Q: The most striking residue at this site is a tryptophan in one of the target's helices, a broad aromatic surface for a binder to cover. The target is a Panacea domain-containing protein from Rhodopseudomonas, and the binder is a small helical protein, a minibinder. Here are the two chains.
Target: MTTFSTAPYDAREIANYLLDYADRKRLDLTQISLLKLIYFCHGWYLVYKERPLIKNEFEAWENGPVVRVVRDAFKHHGKFKIDTRASKFDLLTGEVLAVRPNLLPDDGKFVEEIFDLYQGFGPWDLRDLTHDEGSPWAKLWNSEEVIARFGMRIRDEEIRAHFSLKGIRNSV
Starting binder: QSELERALLEFARRNGFSPLTTRILLSQLRGAIRRGGDSLARFIRALRRYARRRRRRRGSRDRDRDRDDDRFWRDDDDDDDE

Computed backbone of the complex, before any changes:
Amino acid sequence: MTTFSTAPYDAREIANYLLDYADRKRLDLTQISLLKLIYFCHGWYLVYKERPLIKNEFEAWENGPVVRVVRDAFKHHGKFKIDTRASKFDLLTGEVLAVRPNLLPDDGKFVEEIFDLYQGFGPWDLRDLTHDEGSPWAKLWNSEEVIARFGMRIRDEEIRAHFSLKGIRNSV
Amino acid sequence: QSELERALLEFARRNGFSPLTTRILLSQLRGAIRRGGDSLARFIRALRRYARRRRRRRGSRDRDRDRDDDRFWRDDDDDDDE
Repeated sequence: MTTFSTAPYDAREIANYLLDYADRKRLDLTQISLLKLIYFCHGWYLVYKERPLIKNEFEAWENGPVVRVVRDAFKHHGKFKIDTRASKFDLLTGEVLAVRPNLLPDDGKFVEEIFDLYQGFGPWDLRDLTHDEGSPWAKLWNSEEVIARFGMRIRDEEIRAHFSLKGIRNSV
Repeated sequence: QSELERALLEFARRNGFSPLTTRILLSQLRGAIRRGGDSLARFIRALRRYARRRRRRRGSRDRDRDRDDDRFWRDDDDDDDE
């Protein structure tokens, strides 16, 4: 416990952190709410800390931005609440390793604050943030120049730019 | 518009919101204003819910018989098209 992970994190570490936090608050998360929360944490971290929160890339999928390793970890829950934690396979040892969150304390507080803030918004408010005209997801998903929508990468520069328009740059 | 932003900043100060929360709320307010329609009213309702939840957490929860919704969003477990 004297050595913390530092940003950028494996998205599965952030996912497990959010799930642990939700359990402490006696709230359930679904795949969709988890992926949306990770996206919001990452986007505001890019603006507030000026670097990525997670090291994984977001992809444009039909229901919004997705981090593939998180989706794969929890896809078996379907629409239901998540009651497991993400693991990862160590190719060198052949073992399935637990992903234990050990975020820097300030990053943990950041993630928890995003969670608490967005808990007060309904899903329609969060939909506006991910599906807004001009969002990185919308630009890729609705572009005629980009025919293949599935799995298209959303670049951090575009995410940060979109979140910066929502927040006043320099006002922080 | 600037009157609304000043009101939000004062509300945030009075309720002890962090700089991070305040920055995000300003972004949400500006987005709601730009979108028009009922977006501003929806934002204000969400803001009031958030502030109420914060006050309840700082005070003890003393509702013995309550069945709090266990979901992150009470009304958002719709179909796959969320």
That tryptophan is W44. What lies around it, and how does the starting binder meet it?

A: The target's W44 shares the site with other nonpolar or aromatic residues, among them Y48, F110, L117 and F121. Around them sit acids (E113, D125, D128, D132) and two lysines, K25 and K166. The binder answers mostly with its helices 2 and 3. Its I24 packs against W44 and L117, its L20 against Y48 and F110, and its R35 and R42 form salt bridges with the acids. Both the structures and the effects on binding described here are computed, the latter from an interface score; none is a laboratory measurement.

Q: Start with a double change: Q28→E in binder helix 2 and R53→Q in helix 3. One adds a negative charge, the other removes a positive one. What happens?

A: The variant ranks better in the predictions and becomes the template. Q28 packs on the target's L129; E28 instead packs on Y118, hydrogen-bonds to it and forms a salt bridge with K166. R53 gives up a side-chain hydrogen bond to the backbone of Q119, and Q53 makes only slight contact with L27. The pose also shifts, and F72 and W73 each lose a contact. The new charge pairing with K166 may help, but the two changes are not tested apart.

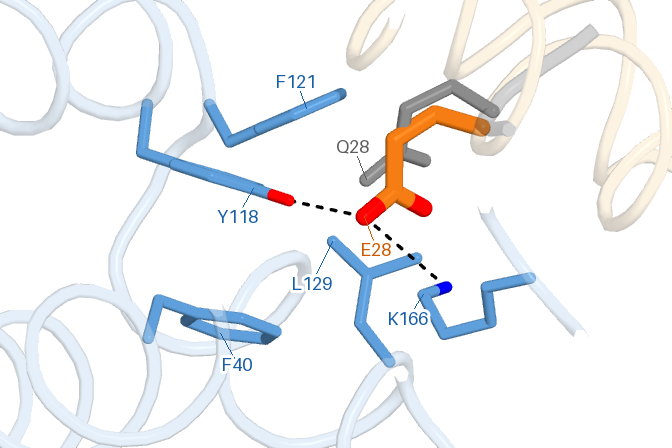
Close-up of Q28→E, with the old side chain in gray, the new one in orange and target residues including Y118, L129 and K166 in blue. The close-ups each come from a single predicted structure, whose polar contacts are dashed; the text goes by what most predictions agree on, which may be fewer bonds.

Q: Now E28→A in helix 2 together with F43→E in helix 3. The first removes a charge, and the second puts one where an aromatic ring was. How does the pair fare?

A: It scores far below the template, which stays as it is. Before the changes, E28 holds Y118 and K166, while F43 only grazes F121. Afterwards the binder is no longer placed with confidence, so there are no new contacts to interpret. Losing the charge opposite K166 is a possible cause, and so is placing a charge near F121; this variant cannot tell them apart.

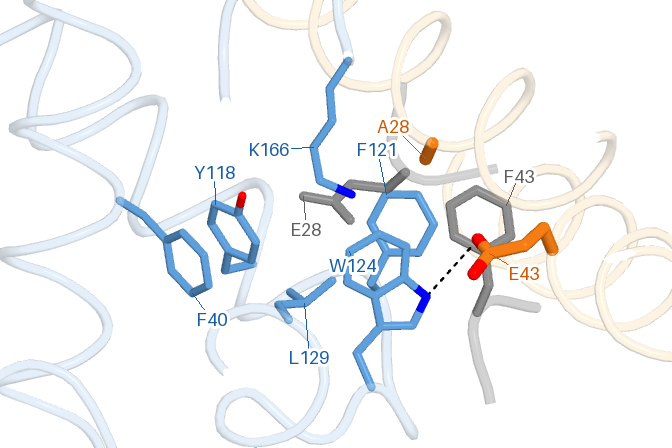
Close-up of E28→A and F43→E, with target residues including Y118, F121 and K166.

Q: Take Y50→I, a single change in helix 3 that swaps a polar-edged ring for a smaller, purely aliphatic side chain. Does it matter?

A: Yes, this variant outperforms the template in silico and replaces it. Y50 packs on the target's D116 and L117. I50 keeps L117, leaves D116 and picks up G120, while the pose shifts. A plausible reading is that an aliphatic side chain suits L117 better than a tyrosine with its hydroxyl.

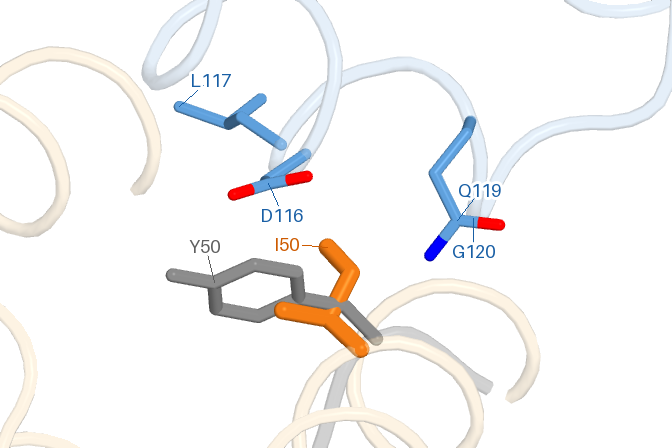
Close-up of Y50→I, with target residues D116, L117, Q119 and G120.

Q: Next, S27→A in helix 2, which strips off a hydroxyl. What does the target make of that?

A: The change is predicted to be harmless, neither gain nor loss, and the template stands. S27 packs on W44 and K166, and its side chain hydrogen-bonds to the backbone of K166. A27 keeps the packing and loses the hydrogen bond. That bond probably contributes little here.

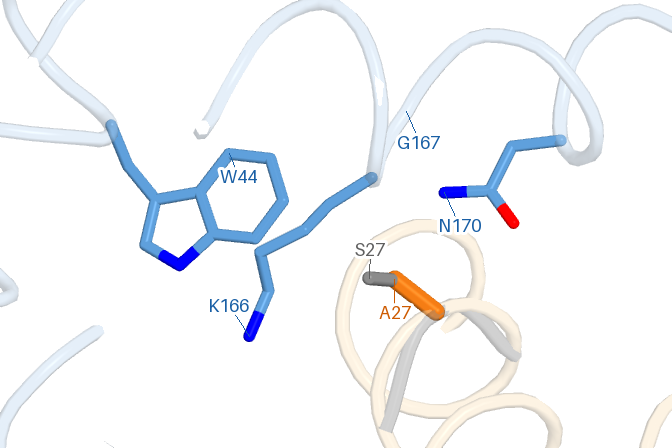
Close-up of S27→A, with target residues W44, K166, G167 and N170.

Q: And R23→K, also in helix 2, where the positive charge is kept but the head group changes?

A: It ranks level with the template, which is retained. R23 packs on the target's Y48 and hydrogen-bonds to it; K23 still packs there but without the hydrogen bond. Elsewhere, F72 gains packing on P123. The shared packing on Y48 may be what keeps the two equivalent.

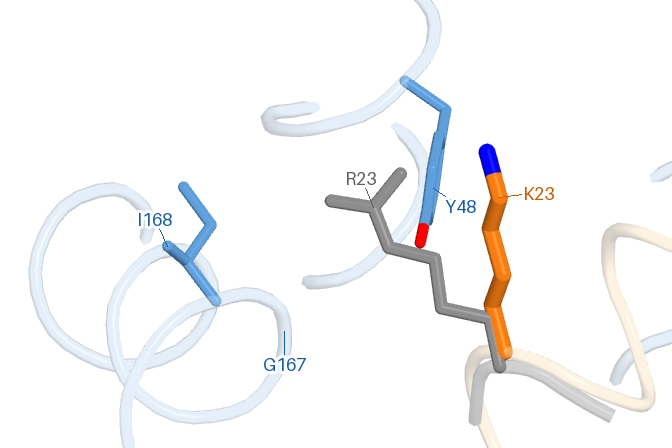
Close-up of R23→K, with target residues Y48, G167 and I168.

Q: Return to position 28 with E28→K, a full reversal of charge, combined with Q53→N, a shortening in helix 3. Where does this variant land?

A: It is predicted to bind far more weakly, so the template is unchanged. E28 has its hydrogen bond to Y118 and its salt bridge with K166; K28 has neither, and packs on Y118 and F121 instead. Residue 53 makes only light contact before and after. The pose shifts, with contacts gained in some places and lost in others, including the salt bridge from R34 to D132. Two lysines facing each other at 28 and 166 probably repel, though Q53→N could also play a part.

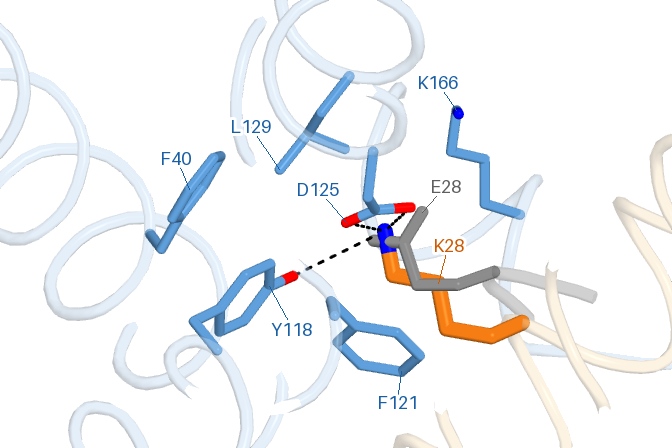
Close-up of E28→K, with target residues including Y118, F121 and K166.

Q: What about G31→D, one turn further along helix 2? It gives a side chain, and a negative charge, to a position that had neither.

A: This variant is predicted to bind more tightly, and it is the new template. G31 has no lasting contact with the target. D31 forms a salt bridge with K166, although it also sits near the like-charged D132. The pose shifts: Q53 gains a side-chain hydrogen bond to the backbone of K25 and packing on L27, while S27 loses its packing on W44. The attraction to K166 seems to outweigh the crowding with D132.

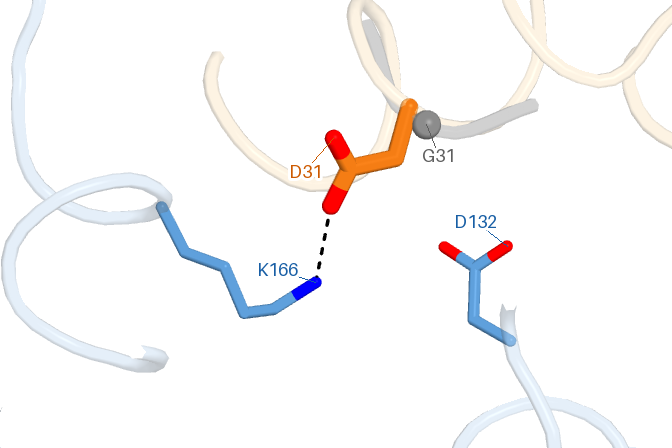
Close-up of G31→D, with target residues D132 and K166.

Q: S39→H puts a larger, polar ring into helix 3, on the side of the target's acids. Better, worse or neither?

A: Neither: the variant scores about the same, and the template holds. S39 has no steady contact, whereas H39 hydrogen-bonds to D128. R35 and R45 also gain polar or charged contacts with D128 and D125, while Q53 loses its packing on L27. The contacts do not explain why these additions bring no predicted gain.

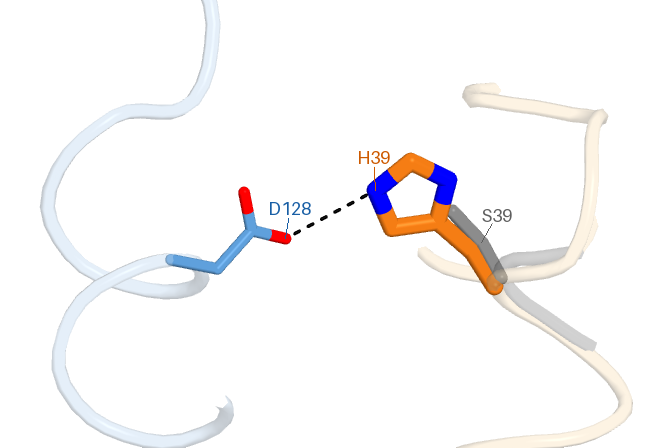
Close-up of S39→H, with target residue D128.

Q: Another pair: T21→S at the start of helix 2, a slight trim, and R57→D in helix 3, a reversal of charge. What is the result?

A: The pair ranks better in silico and is carried forward as the template. S21 keeps both hydrogen bonds to E113, one from its backbone, as well as the packing on L117, and adds packing on E113. R57 has a salt bridge with D116 but lies close to the like-charged K25; D57 forms a salt bridge with K25 instead. Replacing repulsion with attraction at K25 is a likely contributor, but nothing separates it from T21→S.

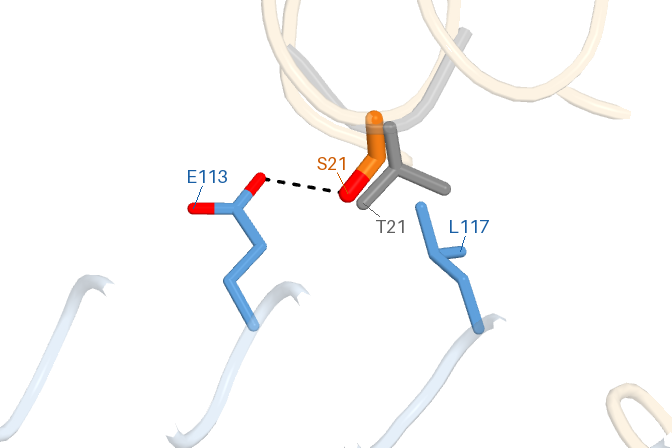
Close-up of T21→S, with target residues E113 and L117.

Q: Back to helix 2 for R23→H, which trades a long charged side chain for a compact ring. How does it compare?

A: It is predicted to be neutral, and the template remains. R23 packs on Y48. H23 hydrogen-bonds to Y48 and packs on W44. Perhaps either side chain serves well enough beside these aromatic residues.

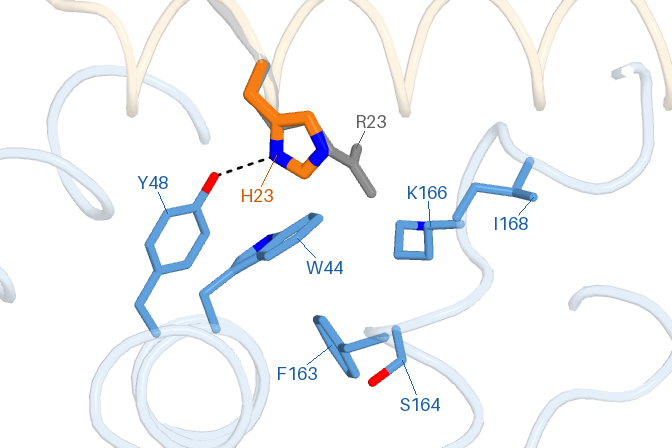
Close-up of R23→H, with target residues including W44 and Y48.

Q: Now F43→K on its own, in helix 3. A flexible, charged chain takes the place of an aromatic ring. What follows?

A: The variant falls far below the template in the predictions and is not kept. F43 only brushes F121, and K43 actually packs on it, so the local contact does not show the harm. Elsewhere, R34 loses its salt bridge with D132 and R42 its salt bridge with D128. An added positive charge may suit this nonpolar spot poorly.

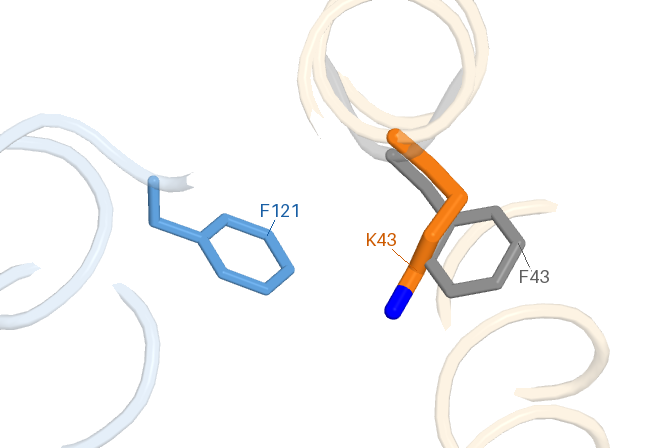
Close-up of F43→K, with target residue F121.

Q: I24→V shaves a single carbon from a helix 2 residue that faces W44. Is that enough to notice?

A: No, it performs on a par with the template, which continues. I24 and V24 pack on the same three target residues, W44, L117 and Y118, and L20 gains packing on I114. Both side chains are nonpolar and branched, which probably makes them interchangeable here.

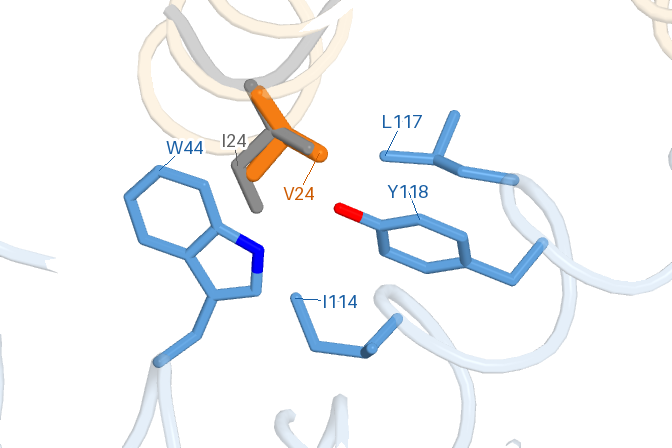
Close-up of I24→V, with target residues W44, I114, L117 and Y118.

Q: S27→A comes up again, now on a template with different neighbours. Does the answer change?

A: It does not: the variant is again predicted to be harmless, and the template is kept. S27 packs on K166 alone, while A27 packs on K166 and W44. Q53 loses its packing on K25. A small side chain, polar or not, seems sufficient at this position.

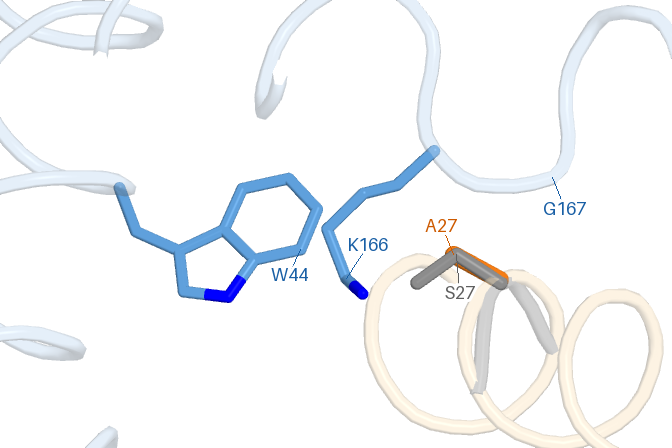
Close-up of S27→A on the later template, with target residues W44, K166 and G167.

Q: R49→N, in helix 3, removes a charge and much of the side chain's length. What does that do?

A: Its rank is essentially unchanged, and so is the template. R49 packs on G120 and its side chain hydrogen-bonds to the backbone there; N49 does both as well. The preserved polar contact probably accounts for the tie.

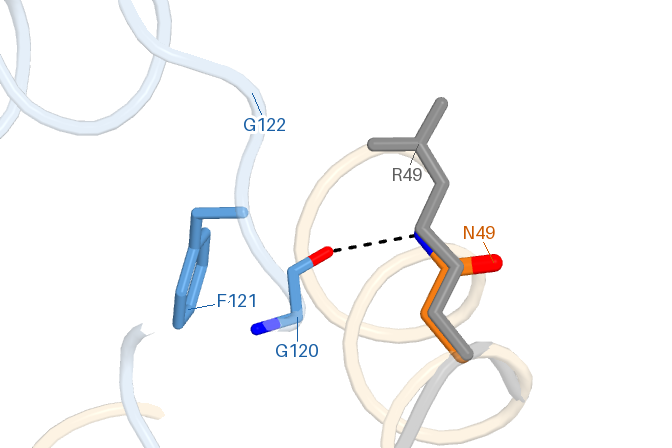
Close-up of R49→N, with target residues G120, F121 and G122.

Q: Suppose R23→H and I24→V are made together, side by side in helix 2. Do they add up to anything?

A: Not by these predictions; the pair matches the template without displacing it. H23 exchanges packing on Y48 for a hydrogen bond to it, and V24 keeps I24's contacts with W44, L117 and Y118. L20 gains I114, while S21 loses its packing on E113. The mostly conserved contacts are consistent with a neutral result.

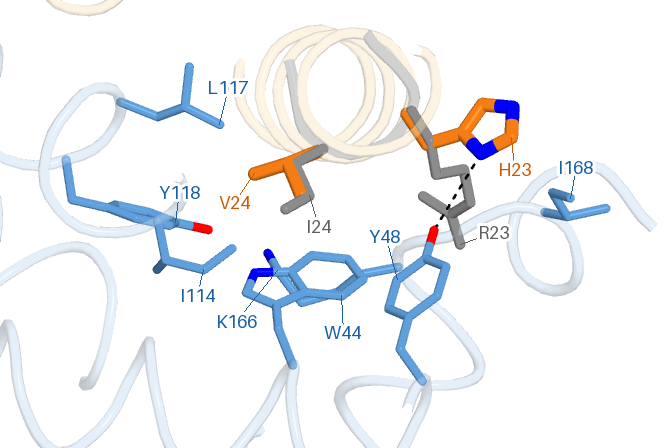
Close-up of R23→H and I24→V, with target residues including W44, Y48, L117 and Y118.

Q: And R23→H with S39→H, one histidine in helix 2 and another in helix 3?

A: This variant also scores level, so the template persists. H23 packs on W44 as well as Y48, H39 hydrogen-bonds to D128, and R35 gains a side-chain hydrogen bond to the backbone of D128. Against that, S21 loses packing on E113 and Q53 on K25. The gains and losses may offset each other.

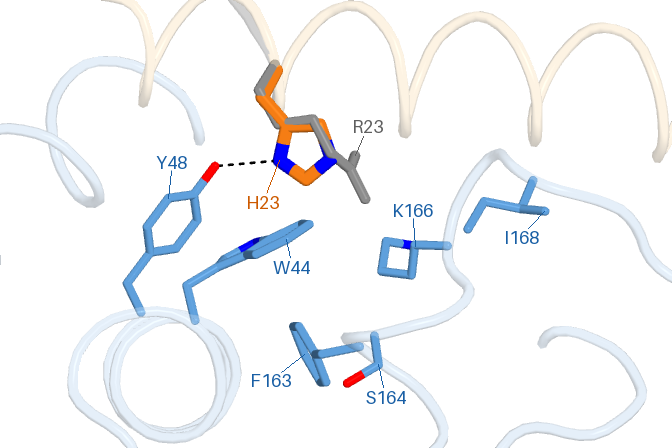
Close-up of R23→H, with target residues including W44, Y48 and K166.

Q: R23→H with S27→A, then, both in helix 2. What is the verdict?

A: Once more there is no meaningful predicted difference, and the template is retained. H23 makes only faint contact with Y48 where R23 packs on it, and A27 packs on K166 just as S27 does. The packing at position 23 is probably not critical.

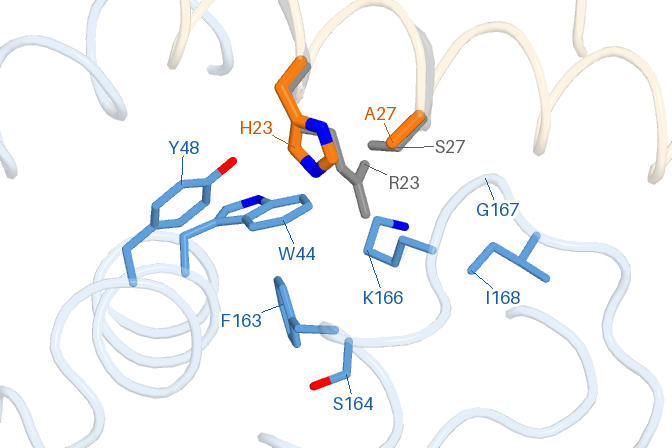
Close-up of R23→H and S27→A, with target residues including W44, Y48 and K166.

Q: Which design stands at the end, and how does it compare with the starting one?

A: The best is the template carrying T21→S, Q28→E, G31→D, Y50→I, R53→Q and R57→D. It ranks far better than the start in silico, with a confidently predicted interface. Whether it binds in reality is unknown.
Final binder: QSELERALLEFARRNGFSPLSTRILLSELRDAIRRGGDSLARFIRALRRIARQRRRDRGSRDRDRDRDDDRFWRDDDDDDDE

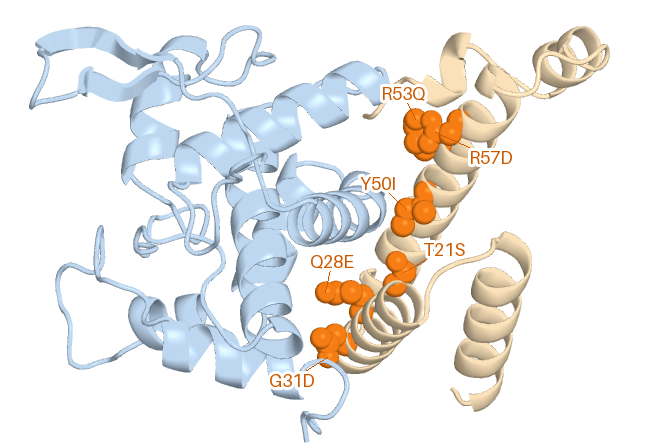
The whole final complex, with the target in pale blue, the binder in pale orange and the side chains that differ from the start as orange spheres.

Q: So what does this target want from a binder?

A: The predictions favor a nonpolar core ringed by matched charges. In the core, L20 packs on Y48 and F110, and position 24 faces W44, L117 and Y118, where isoleucine and valine do equally well. Position 50 favors aliphatic isoleucine over tyrosine against L117. Position 43 should stay phenylalanine rather than become lysine; glutamate there also fares badly, though only alongside E28→A.

Around the core, the target's lysines call for acids. D31 is the clearest case, tested alone and paired with K166. E28 fits the same pattern, since every variant that removes it does far worse, but each also carries a second change. D57 opposite K25 looks favorable, with the same doubt because T21→S comes with it. Facing the acids D125, D128 and D132, the binder's R34, R35 and R42 form salt bridges, though none of them is itself varied.

Positions 23, 27, 39 and 49 tolerate the changes tried, so they offer freedom rather than predicted gains. What to avoid is a lysine facing K166, a charge at position 43, and the assumption that one more hydrogen bond must help: H39 gains one with D128, and its predicted rank does not move.